Nanobody variants against a Streptomyces lactococcin 972 family bacteriocin

Target sequence: MKRSFLRLALAFTAVLGLMGLGSVGTASAAGTAVATTQYFSGFGTGSSVWTAESSAYNDAYTKASFAGYARYTCRQSGIPYTRQISPYMYWSNVTVSCTKWT

Starting nanobody, numbered sequentially along the chain: DVQLVESGGGLVQPGGSLRLSCAASGFTSSDTVLGWFRQAPGKEREFIGAIFWINGFAYYADSEQGRFTISRDNSKNTLYLQMNSLRPEDTAVYYCAKENPLSGTLWKPDTYAYWGQGTLVTVSS

In silico complex, binder last:
């Protein structure tokens, strides 16, 4: 995962002050990456349940991408709200949960 | 409990316009559908169209050809039906209805669980 880089922070401890070269600070570990999770709704239509839900998920992923969440960080969340609006057309509302690390 | 109250019906001349309202209460989920039906004397209830509450997507019966517009005001929990170019055959009692969440079809009366009492629209010269 591109955004799952392990951040390695180097703690540096230098004891220069003990030898008259100045004080050395104990370096602290860098902060831990922070995960942020956000939900996105998507809407779609199609001639089948599958195509309507697929269209709705694509809409949700697009919204997530505009908000800075990569597609591979997203997971389907909950059950699709899908309804047949005619003998040949479906409408769907879906939700995804996406995560990024900072 | 869910309550639906239609208003705005009346007498109108052919070619006229009328806007119906449906005041809705007793539901909180935006994942729902409200629809408009009508019933002319001696006929079965006829689907006009419905709206998905969460995003305002409206869908109409194939027999409707751009004369009617469904909308909602989320802040007032109110469904609307704007009817233009009215004809004598539009004379009917107009009903708003809320879907049964266990049903997946939206154009059949059997799939709606809650109904208003209706408002009469008469189109006559």
């Amino acid at each position: 995962m591109k955004r799952s880089f392990l951040r390695l922070a180097l703690a540096f401890t230098a004891v220069l002050g003990l030898m008259g070269l100045g004080s050395v600070g104990t370096a602290s570990a860098a902060g831990t990456a922070v995960a942020t999770t956000q939900y996105f709704s998507g809407f779609g239509t199609g001639s089948s349940v599958w195509t309507a839900e697929s269209s709705a998920y694509n809409d949700a992923y697009t919204k997530a991408s505009f908000a800075g969440y990569a597609r591979y960080t997203c997971r389907q969340s909950g059950i699709p709200y899908t309804r047949q609006i005619s003998p040949y057309m479906y409408w769907s509302n879906v939700t995804v949960s996406c995560t990024k690390w900072t | 409990d869910v309550q639906l109250v239609e208003s705005g019906g009346g007498l109108v001349q052919p070619g006229g316009s009328l806007r119906l309202s449906c005041a809705a209460s007793g539901f909180t989920s935006s994942d729902t559908v409200l629809g408009w039906f009508r019933q002319a004397p001696g006929k079965e209830r006829e689907f006009i169209g419905a709206i998905f509450w969460i995003n305002g997507f409206a869908y109409y019966a194939d027999s409707e050809q751009g004369r009617f517009t469904i909308s909602r005001d989320n802040s007032k929990n109110t469904l609307y039906l704007q009817m233009n170019s009215l004809r004598p055959e539009d004379t009917a009692v107009y009903y708003c209805a809320k879907e049964n969440p266990l049903s997946g079809t939206l154009w059949k009366p059997d799939t709606y669980a809650y109904w208003g009492q209706g408002t009469l629209v008469t189109v006559s010269s």

All structures and binding outcomes here are computed predictions, with no experiments behind them.

1. With p.Asn55Ile in CDR2, the binder is predicted to bind far less avidly. Asn55 rests against target Phe43, whereas the isoleucine variant has no reliable bound pose. A branched, nonpolar side chain may fit poorly in this loop. The starting design remains the baseline.

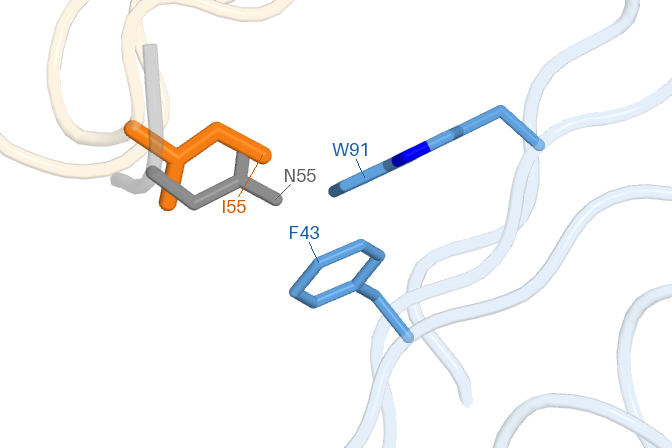
Close-up of p.Asn55Ile, with the old side chain in gray, the new one in orange, and target Phe43 and Trp91 in blue. In every panel, a dashed line is a polar contact in that particular model; the discussion ignores those that don't recur across predictions.

2. Incorporating p.Glu99Arg in CDR3 is expected to reduce affinity sharply. Glu99 forms a hydrogen bond with target Tyr81 and a salt bridge with target Arg83. The variant cannot be placed with confidence, plausibly because it sets one positive charge against another.

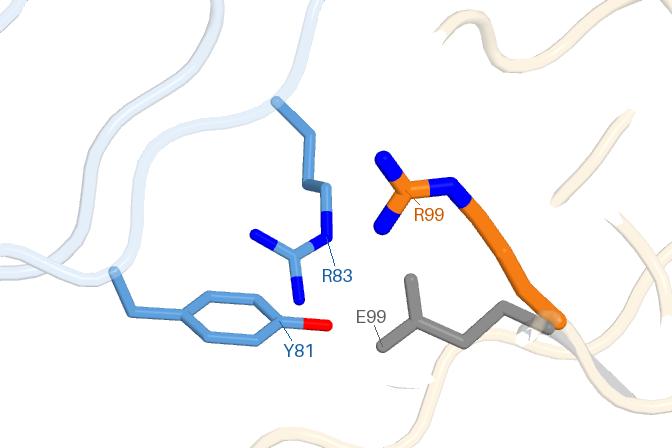
Substitution p.Glu99Arg, laid onto the baseline pose, with target Tyr81 and Arg83.

3. Given p.Ser103Gln in CDR3, the model expects essentially unaltered binding. Ser103 makes a backbone hydrogen bond with target Arg83, which glutamine only grazes. The binder also loses backbone hydrogen bonds at Pro101 and Gly104, and Asp31 stops packing on target Tyr81. The contacts do not explain why this costs so little. The baseline keeps serine.

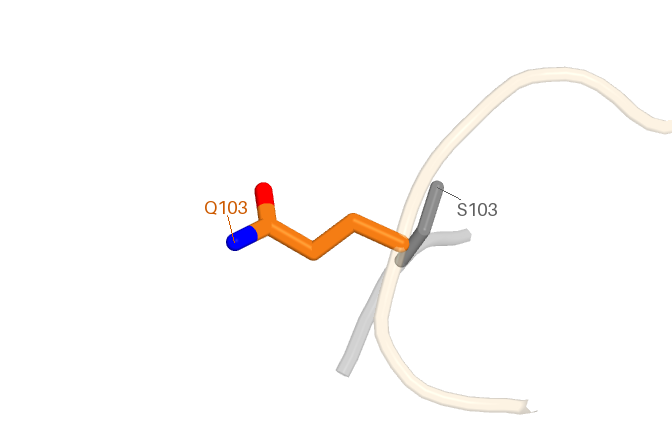
Substitution p.Ser103Gln, with no target residue near enough to draw.

4. Under p.Asp31Asn in CDR1, the modelled interface becomes stronger, and this variant is the new baseline. Both residues lie against target Tyr81 and hydrogen-bond to target Asn93, so the contacts alone do not account for the gain. A neutral amide may be easier to bury beside an aromatic ring than a carboxylate.

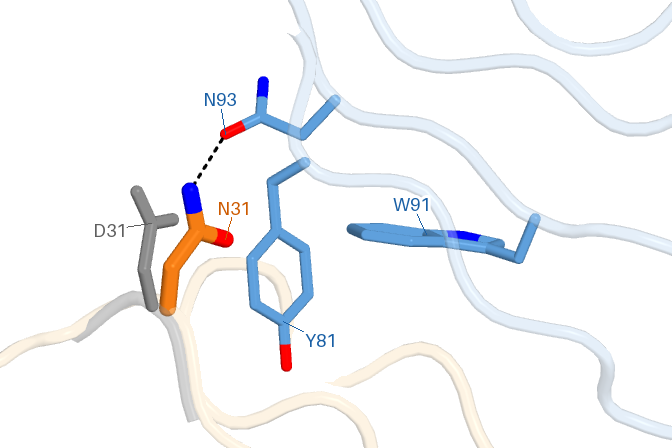
Substitution p.Asp31Asn with target Tyr81, Trp91 and Asn93.

5. With p.Phe52Arg in CDR2, the binder is expected to hold the target much less tightly. Phe52 nestles among target Tyr81, Arg83, Ile85 and Trp91, and no dependable pose emerges with arginine. The likely problem is a positive charge in a largely hydrophobic patch that already has an arginine.

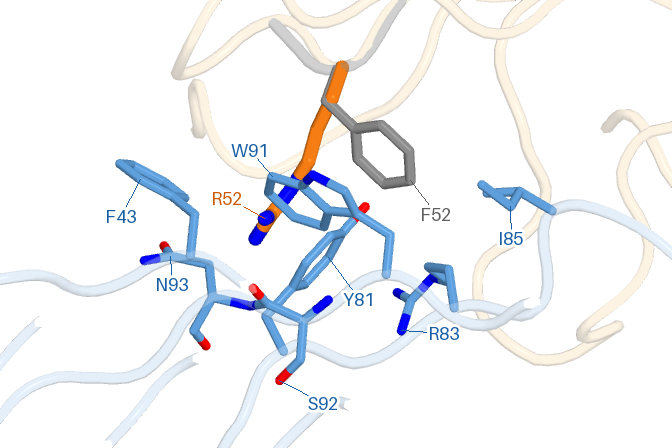
Substitution p.Phe52Arg, laid onto the baseline pose, with target residues including Tyr81, Arg83, Ile85 and Trp91.

6. Incorporating p.Glu99Met greatly reduces predicted affinity. Methionine cannot reproduce the polar bonds of glutamate to target Tyr81 and Arg83, and the binder's placement becomes uncertain. Since a neutral residue also fares badly, charge repulsion is probably only part of the story in variant 2. This baseline seems to rely on the carboxylate itself.

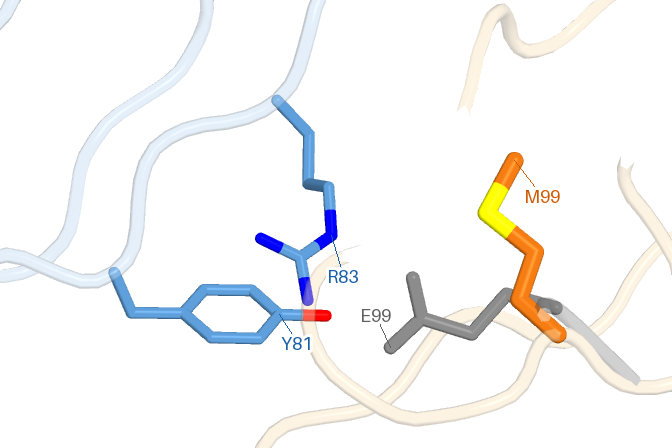
Substitution p.Glu99Met, laid onto the baseline pose, with target Tyr81 and Arg83.

7. Given p.Asn31Leu, the model expects diminished binding. Asn31 touches target Tyr81 and hydrogen-bonds to target Asn93, while leucine makes no lasting contact. The two side chains are similar in size, which suggests that the polar group helps hold this position against the target.

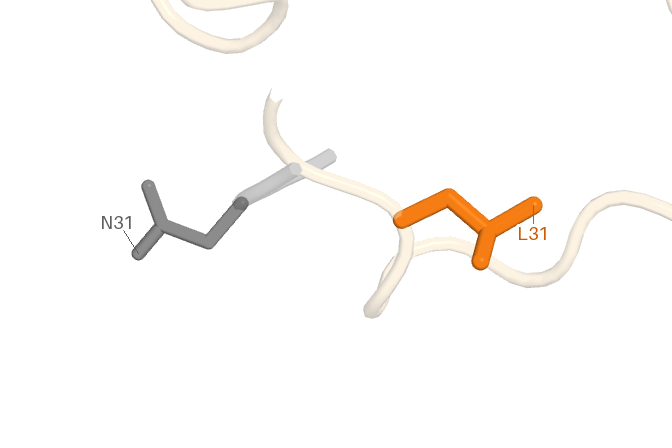
Substitution p.Asn31Leu, with the old binder laid onto the new pose and no target residue near enough to draw.

8. Under p.Asn55Val, the predicted interface becomes far weaker. Valine contacts target Trp91 in place of Phe43, and binder Ile54 also loses its hold on that phenylalanine. A new contact between binder Leu106 and target Ile85 does not compensate. Valine and isoleucine both branch close to the backbone, so they may disfavor a loop shape that asparagine allows.

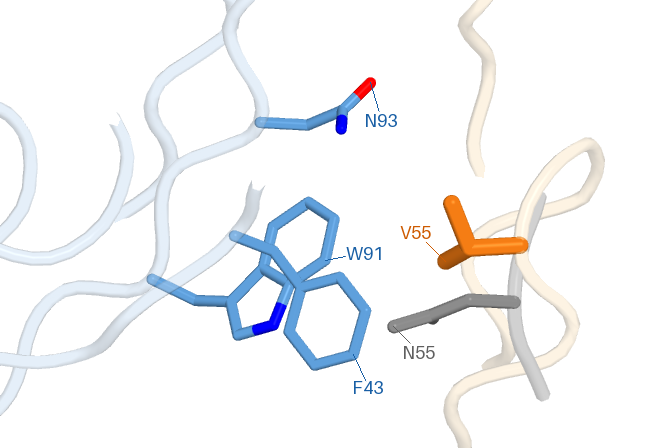
Substitution p.Asn55Val with target Phe43, Trp91 and Asn93.

9. With p.Phe52Leu, the binder is predicted to bind far less avidly. Leucine keeps target Tyr81 and Trp91 and reaches Phe43, but gives up Arg83 and Ile85. The pose shifts, bringing binder Val33 into contact, and binder Phe57 replaces Ile54 against target Phe43. Hydrophobicity alone appears insufficient without the broad, flat ring.

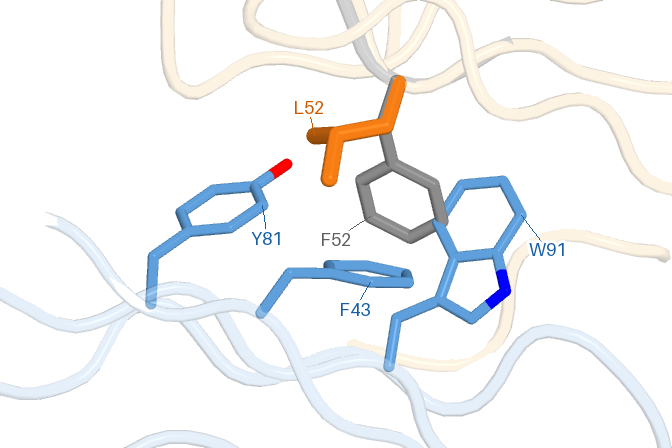
Substitution p.Phe52Leu, with the old binder laid onto the new pose, beside target Phe43, Tyr81 and Trp91.

10. Incorporating p.Asn31Trp is expected to reduce affinity. Tryptophan retains the contacts with target Tyr81 and Asn93 and adds a backbone hydrogen bond to the tyrosine, while binder Phe57 gains target Thr45 and Ile85. However, binder Phe52 and Glu99 both lose target Tyr81. The bulky indole may engage that residue at their expense.

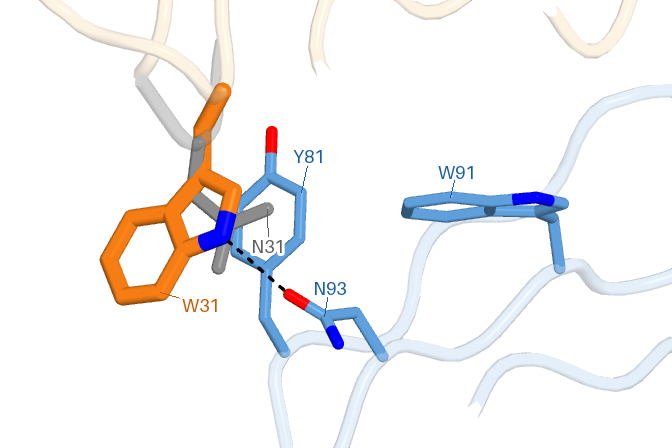
Substitution p.Asn31Trp with target Tyr81, Trp91 and Asn93.

11. Given p.Phe57Ile in CDR2, the model expects weaker binding. Phe57 leans on target Trp91, whereas isoleucine finds no stable partner, probably because it lacks the ring's reach. Binder Tyr59 picks up target Trp91 and binder Leu106 picks up target Ile85, without making good the loss.

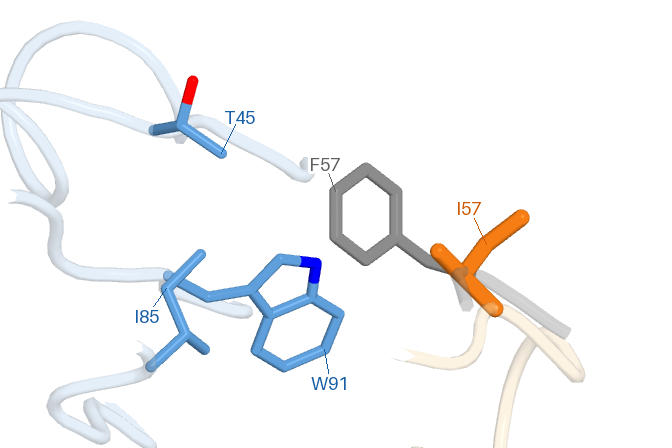
Substitution p.Phe57Ile with target Thr45, Ile85 and Trp91.

12. Under p.Phe52Gln, the computed interface becomes much weaker. Glutamine touches only target Phe43 and Trp91, leaving Tyr81, Arg83 and Ile85. The binder shifts, and despite some new packing, its Asn31, Ile54 and Trp107 lose contacts with target Asn93, Phe43 and Gln84, respectively. Charged, aliphatic and polar replacements all do poorly at position 52, pointing to a need for the aromatic ring.

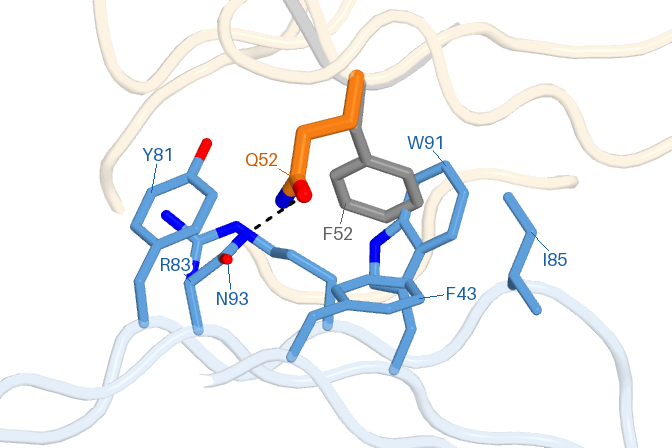
Substitution p.Phe52Gln with target residues including Phe43, Tyr81, Ile85 and Trp91.

13. With p.Trp107Tyr in CDR3, the binder is predicted to bind more avidly, and the substitution joins Asn31 in the baseline. Tyrosine covers the same target stretch as tryptophan: Gln84, Ile85, Ser86 and Pro87. The smaller ring may sit more comfortably where this strand runs into a loop, though the unchanged contacts leave the reason open.

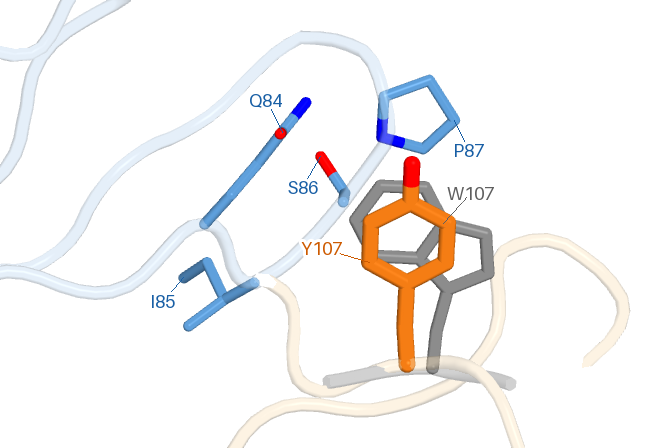
Substitution p.Trp107Tyr with target Gln84, Ile85, Ser86 and Pro87.

14. Incorporating p.Tyr107Ile lowers predicted affinity. Of the four target residues that tyrosine covers, isoleucine packs only against Ser86, though it makes a main-chain hydrogen bond with Ile85. The pose moves, and alongside some new contacts, binder Pro101 and Gly104 lose their respective backbone bonds to target Arg83 and Gln84. A compact aliphatic side chain seems unable to span this surface.

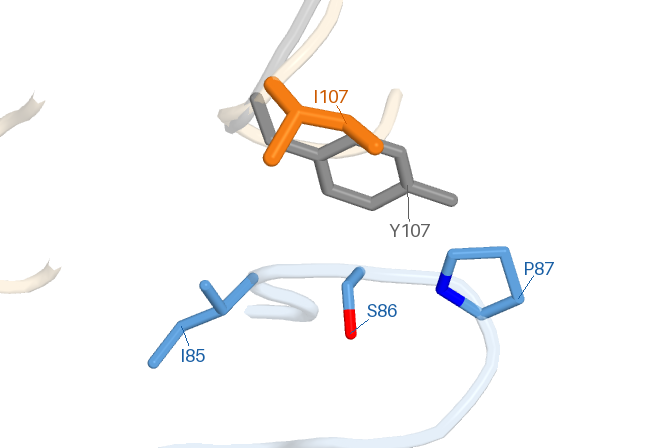
Substitution p.Tyr107Ile, with the old binder laid onto the new pose, beside target Ile85, Ser86 and Pro87.

15. Given p.Tyr107Asn, the model expects greatly diminished binding. Asparagine makes a main-chain hydrogen bond with target Ile85 but keeps none of the ring's packing, and the same two backbone bonds disappear as in variant 14. The steeper drop fits the idea that side-chain coverage is what counts here.

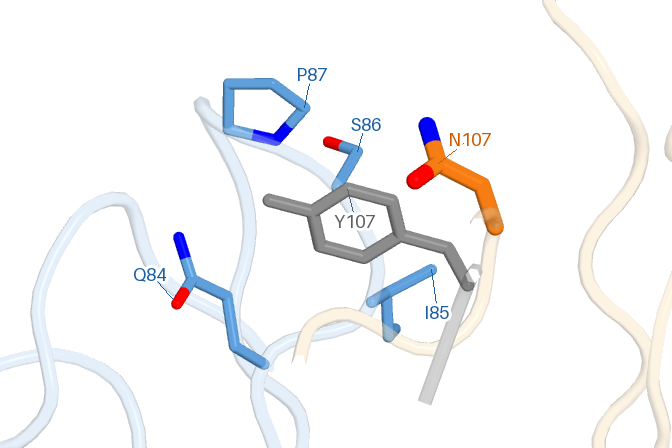
Substitution p.Tyr107Asn with target Gln84, Ile85, Ser86 and Pro87.

16. Under p.Gly104Phe in CDR3, the modelled interface becomes stronger, and the substitution is carried forward. Glycine offers only a main-chain hydrogen bond with target Gln84. Phenylalanine keeps it and lays a ring against target Thr82, Arg83, Gln84 and Tyr90. Binder Phe52 loses target Arg83, and binder Glu99 loses both its hydrogen bond and its salt bridge. The added packing apparently outweighs these losses, so the salt bridge may matter only in some backgrounds.

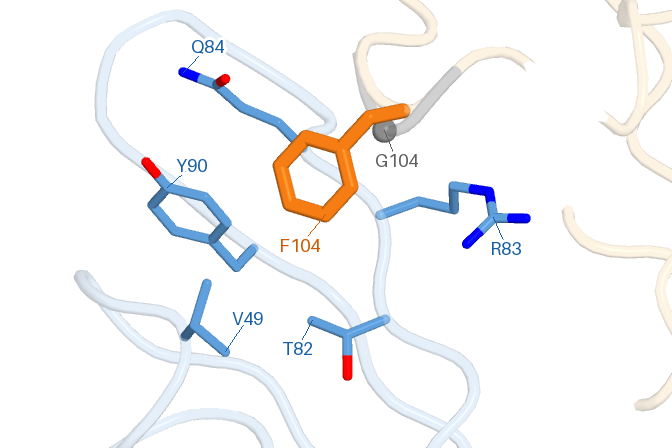
Substitution p.Gly104Phe with target Val49, Thr82, Arg83, Gln84 and Tyr90.

The best design is p.Asp31Asn + p.Gly104Phe + p.Trp107Tyr. It ranks far above the start, and its interface is predicted with confidence.

Final sequence: DVQLVESGGGLVQPGGSLRLSCAASGFTSSNTVLGWFRQAPGKEREFIGAIFWINGFAYYADSEQGRFTISRDNSKNTLYLQMNSLRPEDTAVYYCAKENPLSFTLYKPDTYAYWGQGTLVTVSS

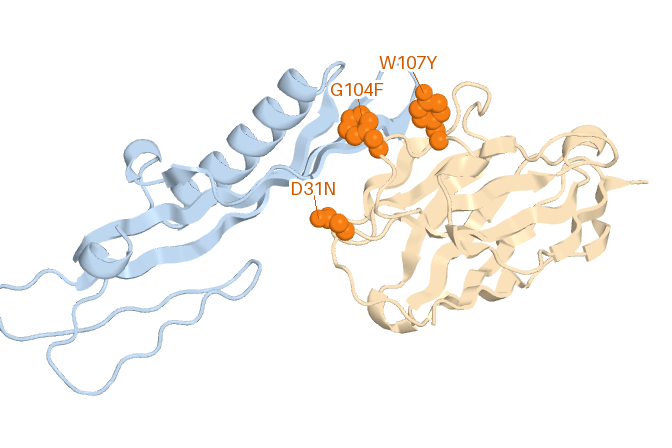
The final complex, with the target in pale blue, the binder in pale orange and the side chains that differ from the start as orange spheres.

Against this target, the predictions favor aromatic side chains spread over its exposed strands. Binder Phe52 and Phe57 cover target Ile85 and Trp91, binder Phe104 covers target Thr82 to Gln84 and Tyr90, and binder Tyr107, preferred to tryptophan, lies along target Gln84 to Pro87. Backbone hydrogen bonds from binder positions 101, 103, 104 and 106 fasten CDR3 to target Arg83 and Gln84. Binder Ile54 and Tyr59 add packing, and framework Asp62 hydrogen-bonds to target Tyr88.

The predictions also favor a small, neutral amide at binder position 31, beside target Tyr81, and at position 55, beside target Phe43. Binder Glu99 is safest retained: it has no target contact in the final complex, but both replacements do badly in earlier baselines. The changes to avoid are removing the ring at 52, 57 or 107, putting valine or isoleucine at 55, putting leucine or tryptophan at 31, and introducing arginine at 52 or 99, near the target's own Arg83.